The target is a rhodanese-related sulfurtransferase from Halorientalis.

Target sequence: MSNTDIEAVEVARRLETDDAAELFVLDVRKERDYAQRRIPESTNVPVYEDLLQYDYSGLENHLDELPENEEIAVVCKAGVTSARAAEFLRAQGFEAKSVRNGMHAWGRVDHDMQ

Starting antibody Fv, with its heavy (H:) and light (L:) chains each numbered sequentially: VH: QVQLVQSGAEVKKPGASVKVSCKASGYTFTFSMIQWVRQAPGQGLEWMGEIFPGNGDAEYTENFKDRVTMTRDTSTSTVYMELSSLRSEDTAVYYCARDSEKYPTYYVFDVWGQGTLVTVSS VL: DIQMTQSPSSLSASVGDRVTITCGASENINSFLNWYQQKPGKAPKLLIYGASSLEDGVPSRFSGSGSGTDFTLTISSLQPEDFATYYCQNGYSSPVTFGQGTKVEIK

Co-folded model of the target and the binder:
């Protein structure tokens, strides 16, 4: 696994420990998708359609809302648009990684932890 | 138009392997999961696993974990499911299905291949 | 694993009848339940996703309801082309599981 990705199980581990304040979870999915199921305490910036087109303007408008000194875990449904978002954020100077296989992988982890 | 076209029917002996292909067209191949589901004659649907064509990651059910391998070839927009150590109870129609990003929920199989009959007989 | 149990296993009904099929999940799956129709010799076809959302191109006589563990597929006025087997499917988590199917026969 590359150092540009983070596993869903690791996100779950970090959120359950005292490390939660050091991991910022950014969800780039559509607002409706985020509302139905989300990683706890994640933040939604719904720029999925923009990211499909390599249009970073929506995400760029939210950079002031992102932590400069925390690791950012970017999530989408399967990892495609979150990888693009994370790459863009790294180019802007953030410590950003994409959640590998996105909310698909999170669904397996969330169920196992219940 | 979105299509999944599968390889043709196969007849195998116990102990052999089978590799079924599923060629996608009409959408961005690397953006959607591909699911594999089988159906024994007169029986219901059994999920085998999934592969994400974007990175090649696959997950299998416990029942198939030791015998199934899923791969993809992005240059031909094709996924493959190989089932080894075949038994007579593996006789079934094998389907691939698209799990599209457009739905707000998960495991929504909106487009299915036509099915591939695999017959295992001695 | 989440078990899905459909009822009834089969039924016979006349054209124009209201048909109701139920699906029970062994665990809470919220609204992450999908319904498929399968005609003999054909692949399954998506009817309803997310318990109650009708897939594009599916006739409005089909509807779904429920959440949690109890779900229902309704055909408000059965048509001859609705002769098929219907499956519910857990869409909440892996492993993906299906109900055993409900065969609907037209009299």
């Amino acid at each position: 696994m590359s150092n540009t990705d983070i596993e869903a199980v690791e996100v779950a581990r970090r959120l359950e420990t005292d490390d939660a304040a050091e991991l910022f979870v950014l969800d780039v999915r559509k607002e409706r998708d985020y509302a139905q199921r989300r990683i706890p305490e994640s933040t939604n910036v719904p720029v999925y359609e923009d990211l499909l087109q390599y249009d970073y303007s929506g995400l760029e408008n939210h950079l002031d809302e992102l932590p400069e000194n925390e690791e950012i875990a970017v999530v989408c449904k399967a990892g495609v648009t979150s990888a693009r978002a994370a790459e863009f954020l790294r180019a802007q100077g953030f410590e950003a990684k994409s959640v590998r296989n996105g909310m698909h992988a999170w669904g397996r982890v969330d169920h196992d932890m219940q | 138009q979105v299509q999944l076209v599968q390889s043709g029917a196969e007849v195998k002996k116990p102990g052999a392997s089978v590799k079924v292909s599923c060629k996608a067209s009409g959408y961005t191949f690397t953006f959607s999961m591909i699911q594999w589901v089988r159906q024994a004659p007169g029986q219901g649907l059994e999920w085998m696993g999934e592969i994400f064509p974007g990175n090649g990651d696959a997950e299998y059910t416990e029942n198939f974990k030791d015998r199934v391998t899923m791969t993809r070839d992005t240059s031909t927009s094709t996924v493959y499911m190989e089932l080894s150590s075949l038994r007579s109870e593996d006789t079934a129609v094998y389907y691939c299905a698209r799990d599209s990003e457009k739905y707000p929920t998960y495991y929504v199989f909106d487009v299915w291949g036509q099915g591939t009959l695999v017959t295992v007989s001695s | 694993d989440i078990q899905m149990t459909q009822s009834p296993s089969s039924l016979s009904a006349s054209v124009g009848d209201r048909v109701t099929i139920t699906c029970g999940a062994s665990e809470n799956i919220n609204s992450f339940l999908n319904w498929y129709q399968q005609k003999p010799g054909k692949a399954p076809k998506l009817l309803i996703y997310g318990a109650s959302s009708l897939e594009d191109g599916v006739p409005s006589r089909f509807s779904g309801s429920g959440s949690g563990t109890d779900f229902t597929l309704t055909i408000s006025s059965l048509q001859p082309e609705d002769f098929a087997t219907y499956y519910c499917q857990n869409g909440y988590s892996s492993p993906v599981t299906f109900g055993q199917g409900t065969k609907v026969e037209i009299k």

All structures and effects described here are predicted by modelling, and none has been checked by experiment.

The first design combines H:Q35L, H:N55Q, H:E101D and H:P104D. In the starting complex, H:N55 hydrogen-bonds to target N101, while H:E101 lies against target Y48 and K77 and hydrogen-bonds to Y48 and the A78 backbone. H:Q35 only grazes target H104, as H:P104 does target R32, D33 and Q36. The design scores below the parent sequence and has no reliable binding pose. Changing the reach of hydrogen-bonding side chains may be responsible, but no single mutation can be blamed.

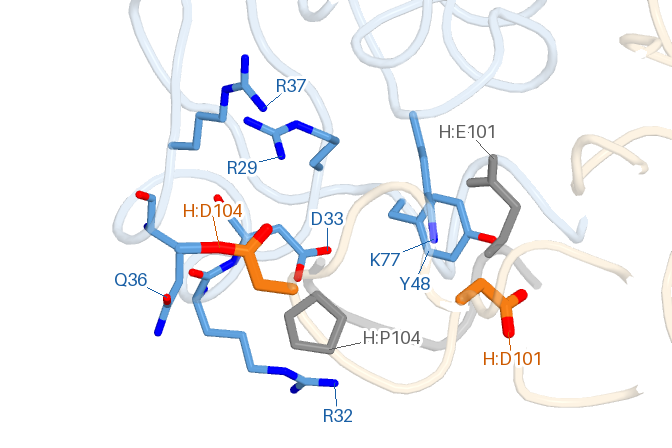
H:P104D and H:E101D near target D33, Y48 and K77, with old side chains in gray, new ones in orange and target residues in blue. Each close-up shows one of several predicted models, with close polar atoms joined by dashes; only those that persist from model to model count as bonds in the text.

H:D57L replaces a CDR-H2 aspartate that forms a salt bridge with target R100 and a hydrogen bond with N101. The predicted effect is strongly negative, and the model cannot place the antibody with confidence. Leucine is similar in size but can make neither interaction, which suggests that this site needs the carboxylate.

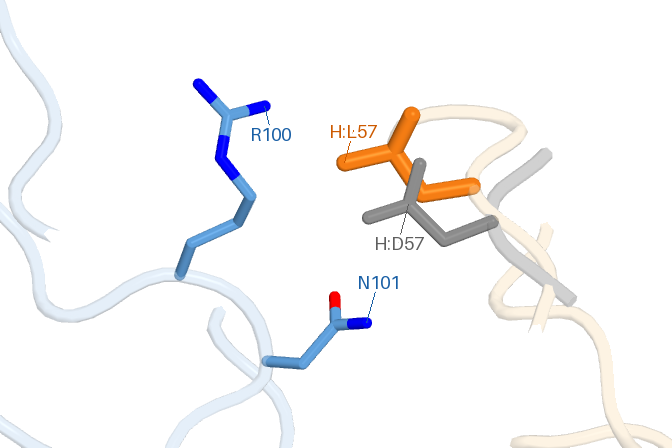
H:D57L beside target R100 and N101.

H:E101W changes the CDR-H3 glutamate that bonds to target Y48 and the A78 backbone. This design falls far below the parent sequence, with no dependable pose. Tryptophan is much bulkier and lacks glutamate's hydrogen-bond acceptors, so it probably suits neither the space nor the polar groups here.

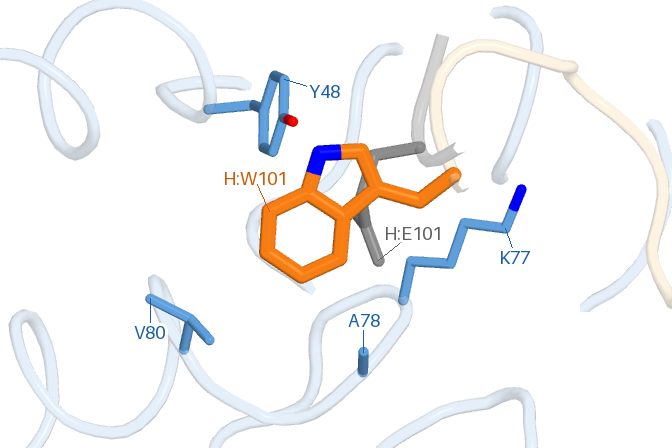
H:E101W among target Y48, K77, A78 and V80.

H:N55D turns the asparagine that bonds to target N101 into an acid of almost the same shape. The mutation is predicted to be highly damaging, and no clear pose emerges. Although target R100 is nearby, the added negative charge apparently does not help. Aspartate loses the amide's ability to donate a hydrogen bond and may also repel H:D57.

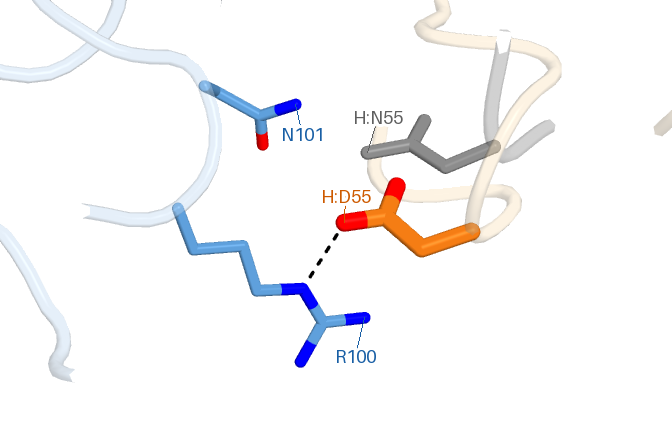
H:N55D next to target R100 and N101.

The next design carries H:Y107K, L:F32Y, L:S53G and L:S94A. H:Y107 rests on target H104, L:F32 on R37 and L:S94 on R108, while L:S53 has no lasting contact. The set is predicted to be tolerated, with no real gain, so the parent sequence stays. L:Y32 still meets target R37, but H:K107 and L:A94 hardly reach their partners. H:E59 gains a salt bridge with target R108, while H:D99 loses its bond to target H104 and L:Y92 its packing on H111. These gains and losses may offset one another.

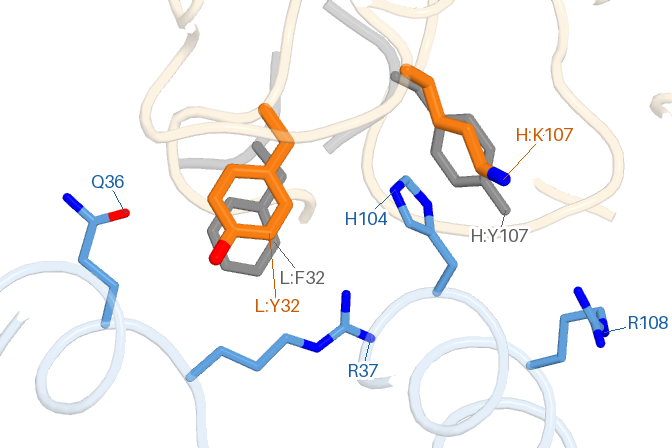
L:F32Y and H:Y107K with target Q36, R37, H104 and R108.

H:D99W, H:T105A, L:Y92V and L:S94A alter both CDR3 loops. H:D99 hydrogen-bonds to target H104, the H:T105 backbone bonds to K77, and L:S94 touches R108. L:Y92 lies against target R37 and H111, bonding to R37 through its backbone and also to Q114. The combination is predicted to destabilize the complex severely and gives no trustworthy pose. Putting a large ring in place of the small, charged H:D99 is one plausible cause, though its effect is not isolated.

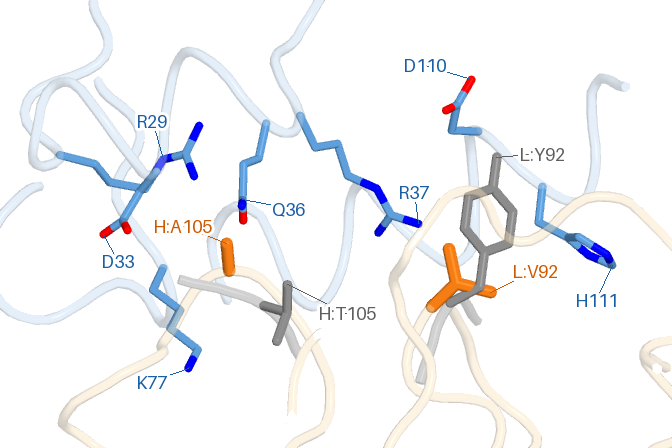
L:Y92V and H:T105A, laid onto the parent's pose, near target R37, K77 and H111.

Another design pairs H:D99Q and H:S100G with L:F32Y and L:Y92F. The original heavy-chain residues bond to target H104 and, through the H:S100 backbone, to K77, while both light-chain rings lie against target R37. It scores far below the parent sequence, and its pose is uncertain. L:F32Y was part of a tolerated set earlier, so suspicion falls more on the lost charge at H:99, the added flexibility at H:100 or the missing hydroxyl at L:92.

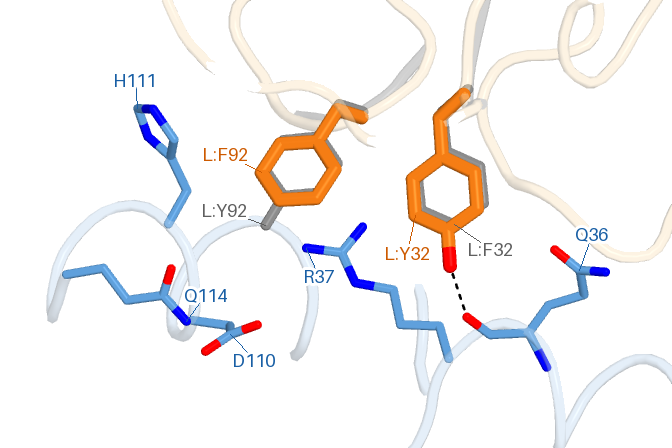
L:Y92F and L:F32Y around target Q36, R37, H111 and Q114.

H:F31G, H:N55T, H:D57F and H:Y106F span all three heavy-chain CDRs. H:F31 covers target L52 and V80, and H:N55 and H:D57 hold the R100–N101 patch. H:Y106 bonds to target R29 and lies against K77 and M103. The predicted effect is very negative, with no credible pose. The design strips away both hydrophobic surface and polar groups, and the single mutations at H:55 and H:57 suggest that disturbing those sites could be enough.

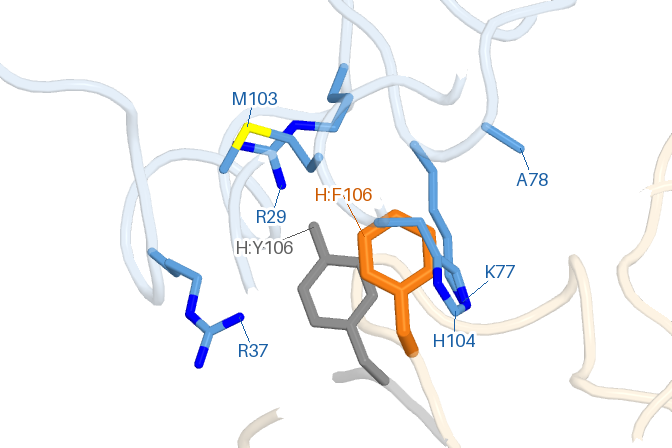
H:Y106F, superimposed on the parent's pose, with target R29, K77 and M103.

H:P104S replaces the CDR-H3 proline that only brushes target R32, D33 and Q36. The modelled interface improves, and this design becomes the parent sequence. The serine sits against target K30 and hydrogen-bonds to D33. Elsewhere, H:D99 gains a salt bridge with target K77, H:M33 reaches A78, and the H:E101 backbone bonds to Y48. In exchange, H:F31 leaves target L52, H:E101 stops packing on K77, and L:E27 loses a bond to H111. Serine probably helps by offering a donor to the acidic D33, and removing the proline ring may let the loop settle differently.

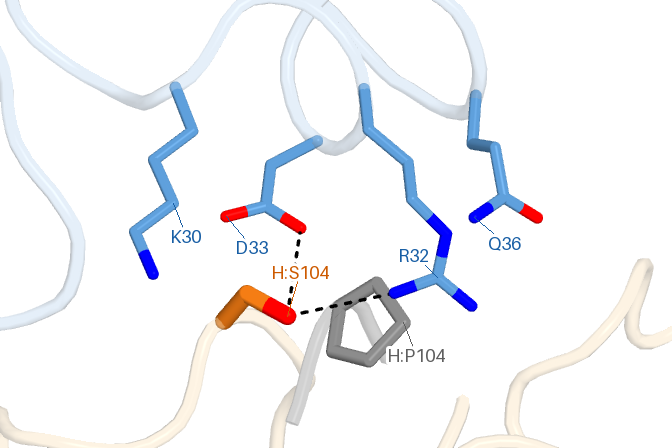
H:P104S beside target K30, R32, D33 and Q36.

On this background come H:E59M, L:N30Y, L:Y92Q and L:S94D. In the parent, H:E59 lies against target R108, which L:S94 scarcely reaches. L:N30 bonds to the target Q36 backbone, and L:Y92 contacts R37 by packing and through its own backbone. The set is predicted to stabilize the complex, and all four mutations are carried forward. L:D94 forms a salt bridge with target R108, H:M59 packs against A105 and R108, L:Y30 rests on Q36, and L:Q92 keeps the R37 contacts. An acid for the arginine's charged tip and a nonpolar chain alongside it make chemical sense, but the credit belongs to the group.

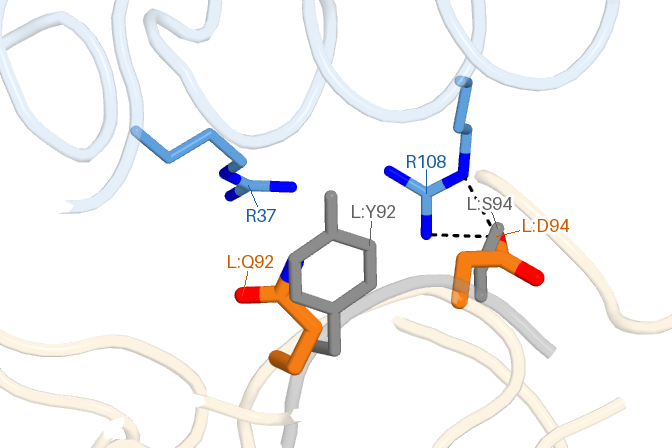
L:Y92Q and L:S94D with target R37 and R108.

H:Y107M exchanges the tyrosine resting on target H104 for a flexible, nonpolar side chain. The design scores below the parent sequence. Methionine still packs on the histidine, so the contacts do not explain the drop. Lysine was tolerated here alongside other mutations in an earlier background, so a strict need for a ring is not established.

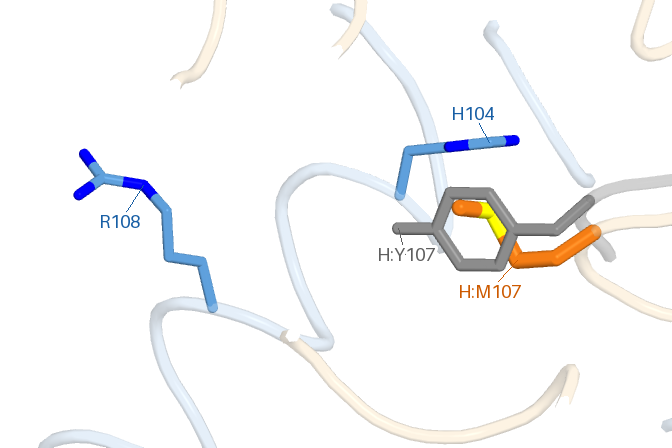
H:Y107M near target H104 and R108.

H:S100W, H:S104D, L:S31E and L:S93Q replace four serines. The H:S100 backbone bonds to target K77, and H:S104 bonds to D33 while touching K30 and Y48. L:S31 bonds to target Q36 through both backbone and side chain, and L:S93 skims R37. The modelled interface deteriorates sharply. H:W100 keeps its backbone bond, but L:E31 loses its own, and L:Q92 no longer packs on target R37. H:D104 gains contacts with target R29 and the K30 backbone, yet sits close to the like-charged D33. That repulsion is a likely contributor and would also fit the first design, although neither tests aspartate alone.

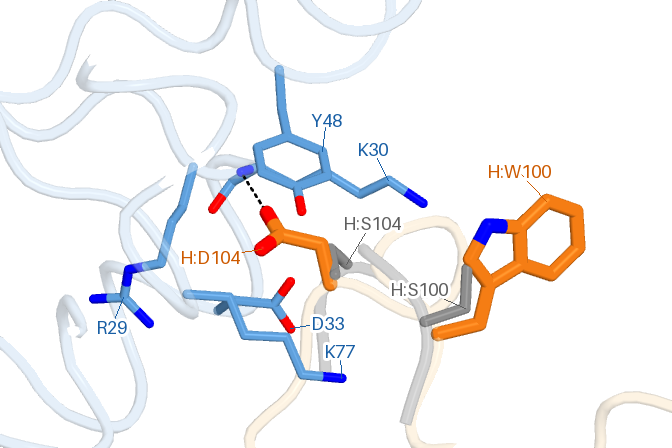
H:S104D and H:S100W with target K30, D33, Y48 and K77.

L:F32L shrinks a CDR-L1 residue that packs on target Q36 in the current parent. It is predicted to be very damaging. Leucine barely reaches Q36, and farther away both H:M33 and H:E101 lose their hold on target A78. Together with the earlier tolerance of tyrosine, this suggests that an aromatic ring here helps seat the whole antibody.

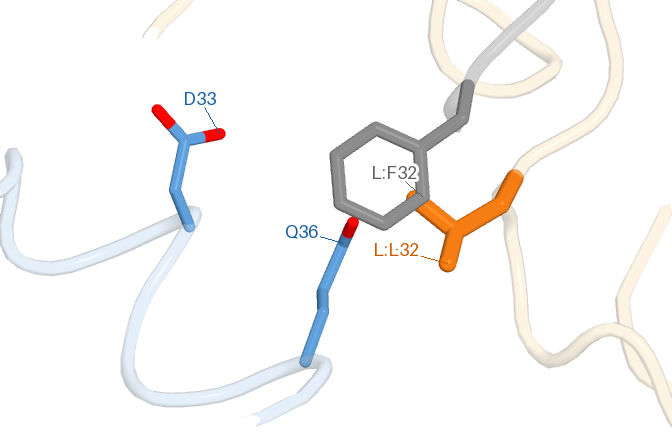
L:F32L beside target D33 and Q36.

H:Y106D replaces a tyrosine that bonds to target R29 and now lies against R37 and M103. The predicted effect is neutral, and the parent sequence is kept. The aspartate forms a salt bridge with target R37 and both touches and hydrogen-bonds to target H104. H:T105 gains contact with target D33, but L:Q92 loses its R37 contacts. The new interactions seem only to repay those given up.

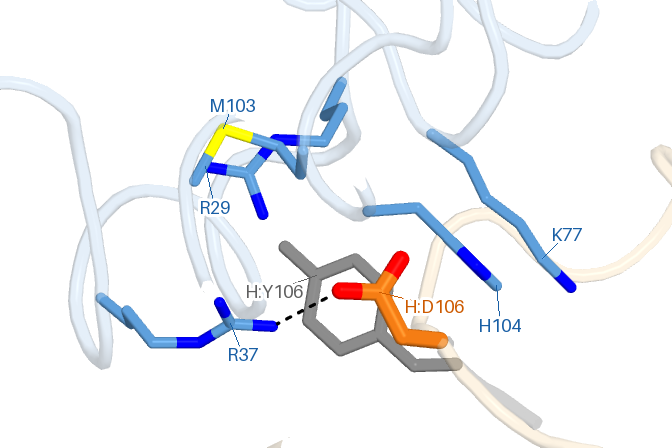
H:Y106D among target R29, R37, M103 and H104.

H:Y103Q alters a residue whose contact with the target is a backbone hydrogen bond to K77. The design scores well below the parent sequence, by a large margin. Glutamine bonds to target Y48 and packs on Y48 and K77, and L:S93 reaches target H111. However, H:E101 loses its bonds to the A78 backbone and, through its own backbone, to Y48, while H:M33 leaves A78. The tyrosine may support the loop's shape, or glutamine may compete with H:E101.

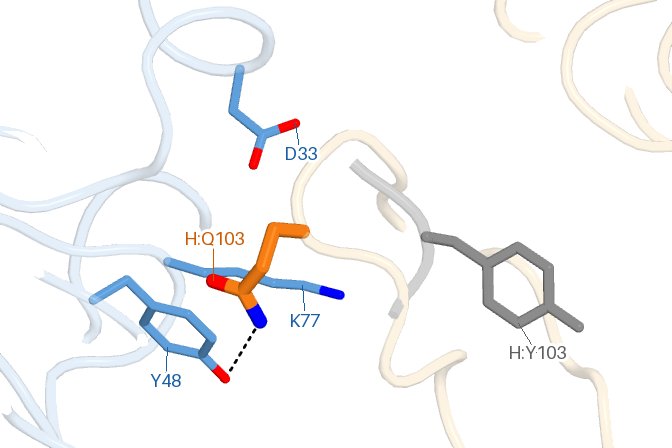
H:Y103Q near target D33, Y48 and K77, with the parent laid onto the new pose.

H:T105Q changes another residue that bonds to target K77 through its backbone. The mutation is predicted to be tolerated without benefit and is not retained. The bond survives and glutamine adds no contact, probably because this position works mainly through its main chain.

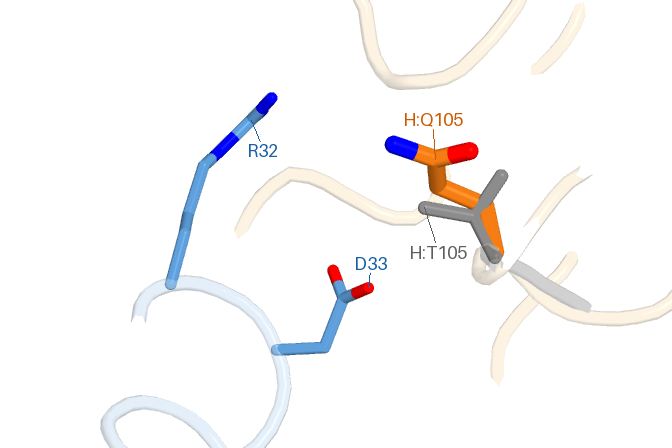
H:T105Q near target R32 and D33.

The best design carries H:E59M, H:P104S, L:N30Y, L:Y92Q and L:S94D. It scores far above the starting antibody, and its predicted interface is moderately confident.

Final sequence: VH: QVQLVQSGAEVKKPGASVKVSCKASGYTFTFSMIQWVRQAPGQGLEWMGEIFPGNGDAMYTENFKDRVTMTRDTSTSTVYMELSSLRSEDTAVYYCARDSEKYSTYYVFDVWGQGTLVTVSS VL: DIQMTQSPSSLSASVGDRVTITCGASENIYSFLNWYQQKPGKAPKLLIYGASSLEDGVPSRFSGSGSGTDFTLTISSLQPEDFATYYCQNGQSDPVTFGQGTKVEIK

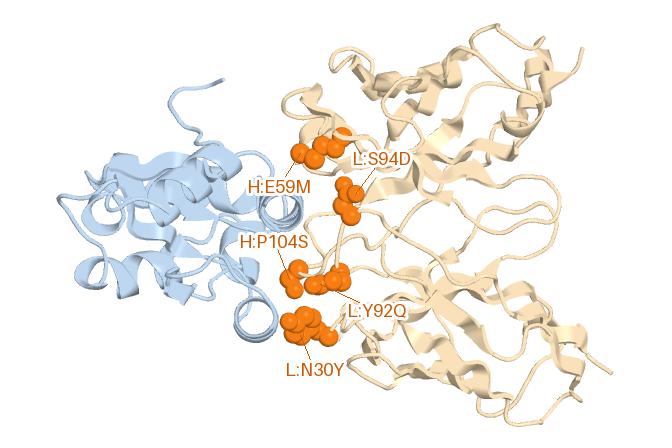
The final complex, with the target in pale blue, the antibody in pale orange and the mutated side chains as orange spheres.

The predictions favor a binder that meets this target's basic residues with well-placed acids: H:D57 at R100, H:D99 at K77, and H:E50 and L:D94 at R108. They also favor the neutral amide of H:N55 at target N101, glutamate at H:101 for Y48 and A78, and a small hydrogen-bond donor at H:104 facing D33. The backbones of H:100, H:103 and H:105 hold target K77, with tyrosine preferred at H:103. An aromatic ring at L:32 suits target Q36, and tyrosine is preferred to methionine at H:107, against target H104. H:F31, H:M33, H:F52 and H:M59 supply nonpolar packing in the final model, while H:105 and H:106 have room for alternatives.

The changes to avoid are hydrophobic replacements at H:57 or H:101, a smaller aliphatic side chain at L:32, and an acid at H:55 or, less certainly, beside target D33. New local contacts are also a poor trade when they come with the loss of the modelled network around target Y48 and A78.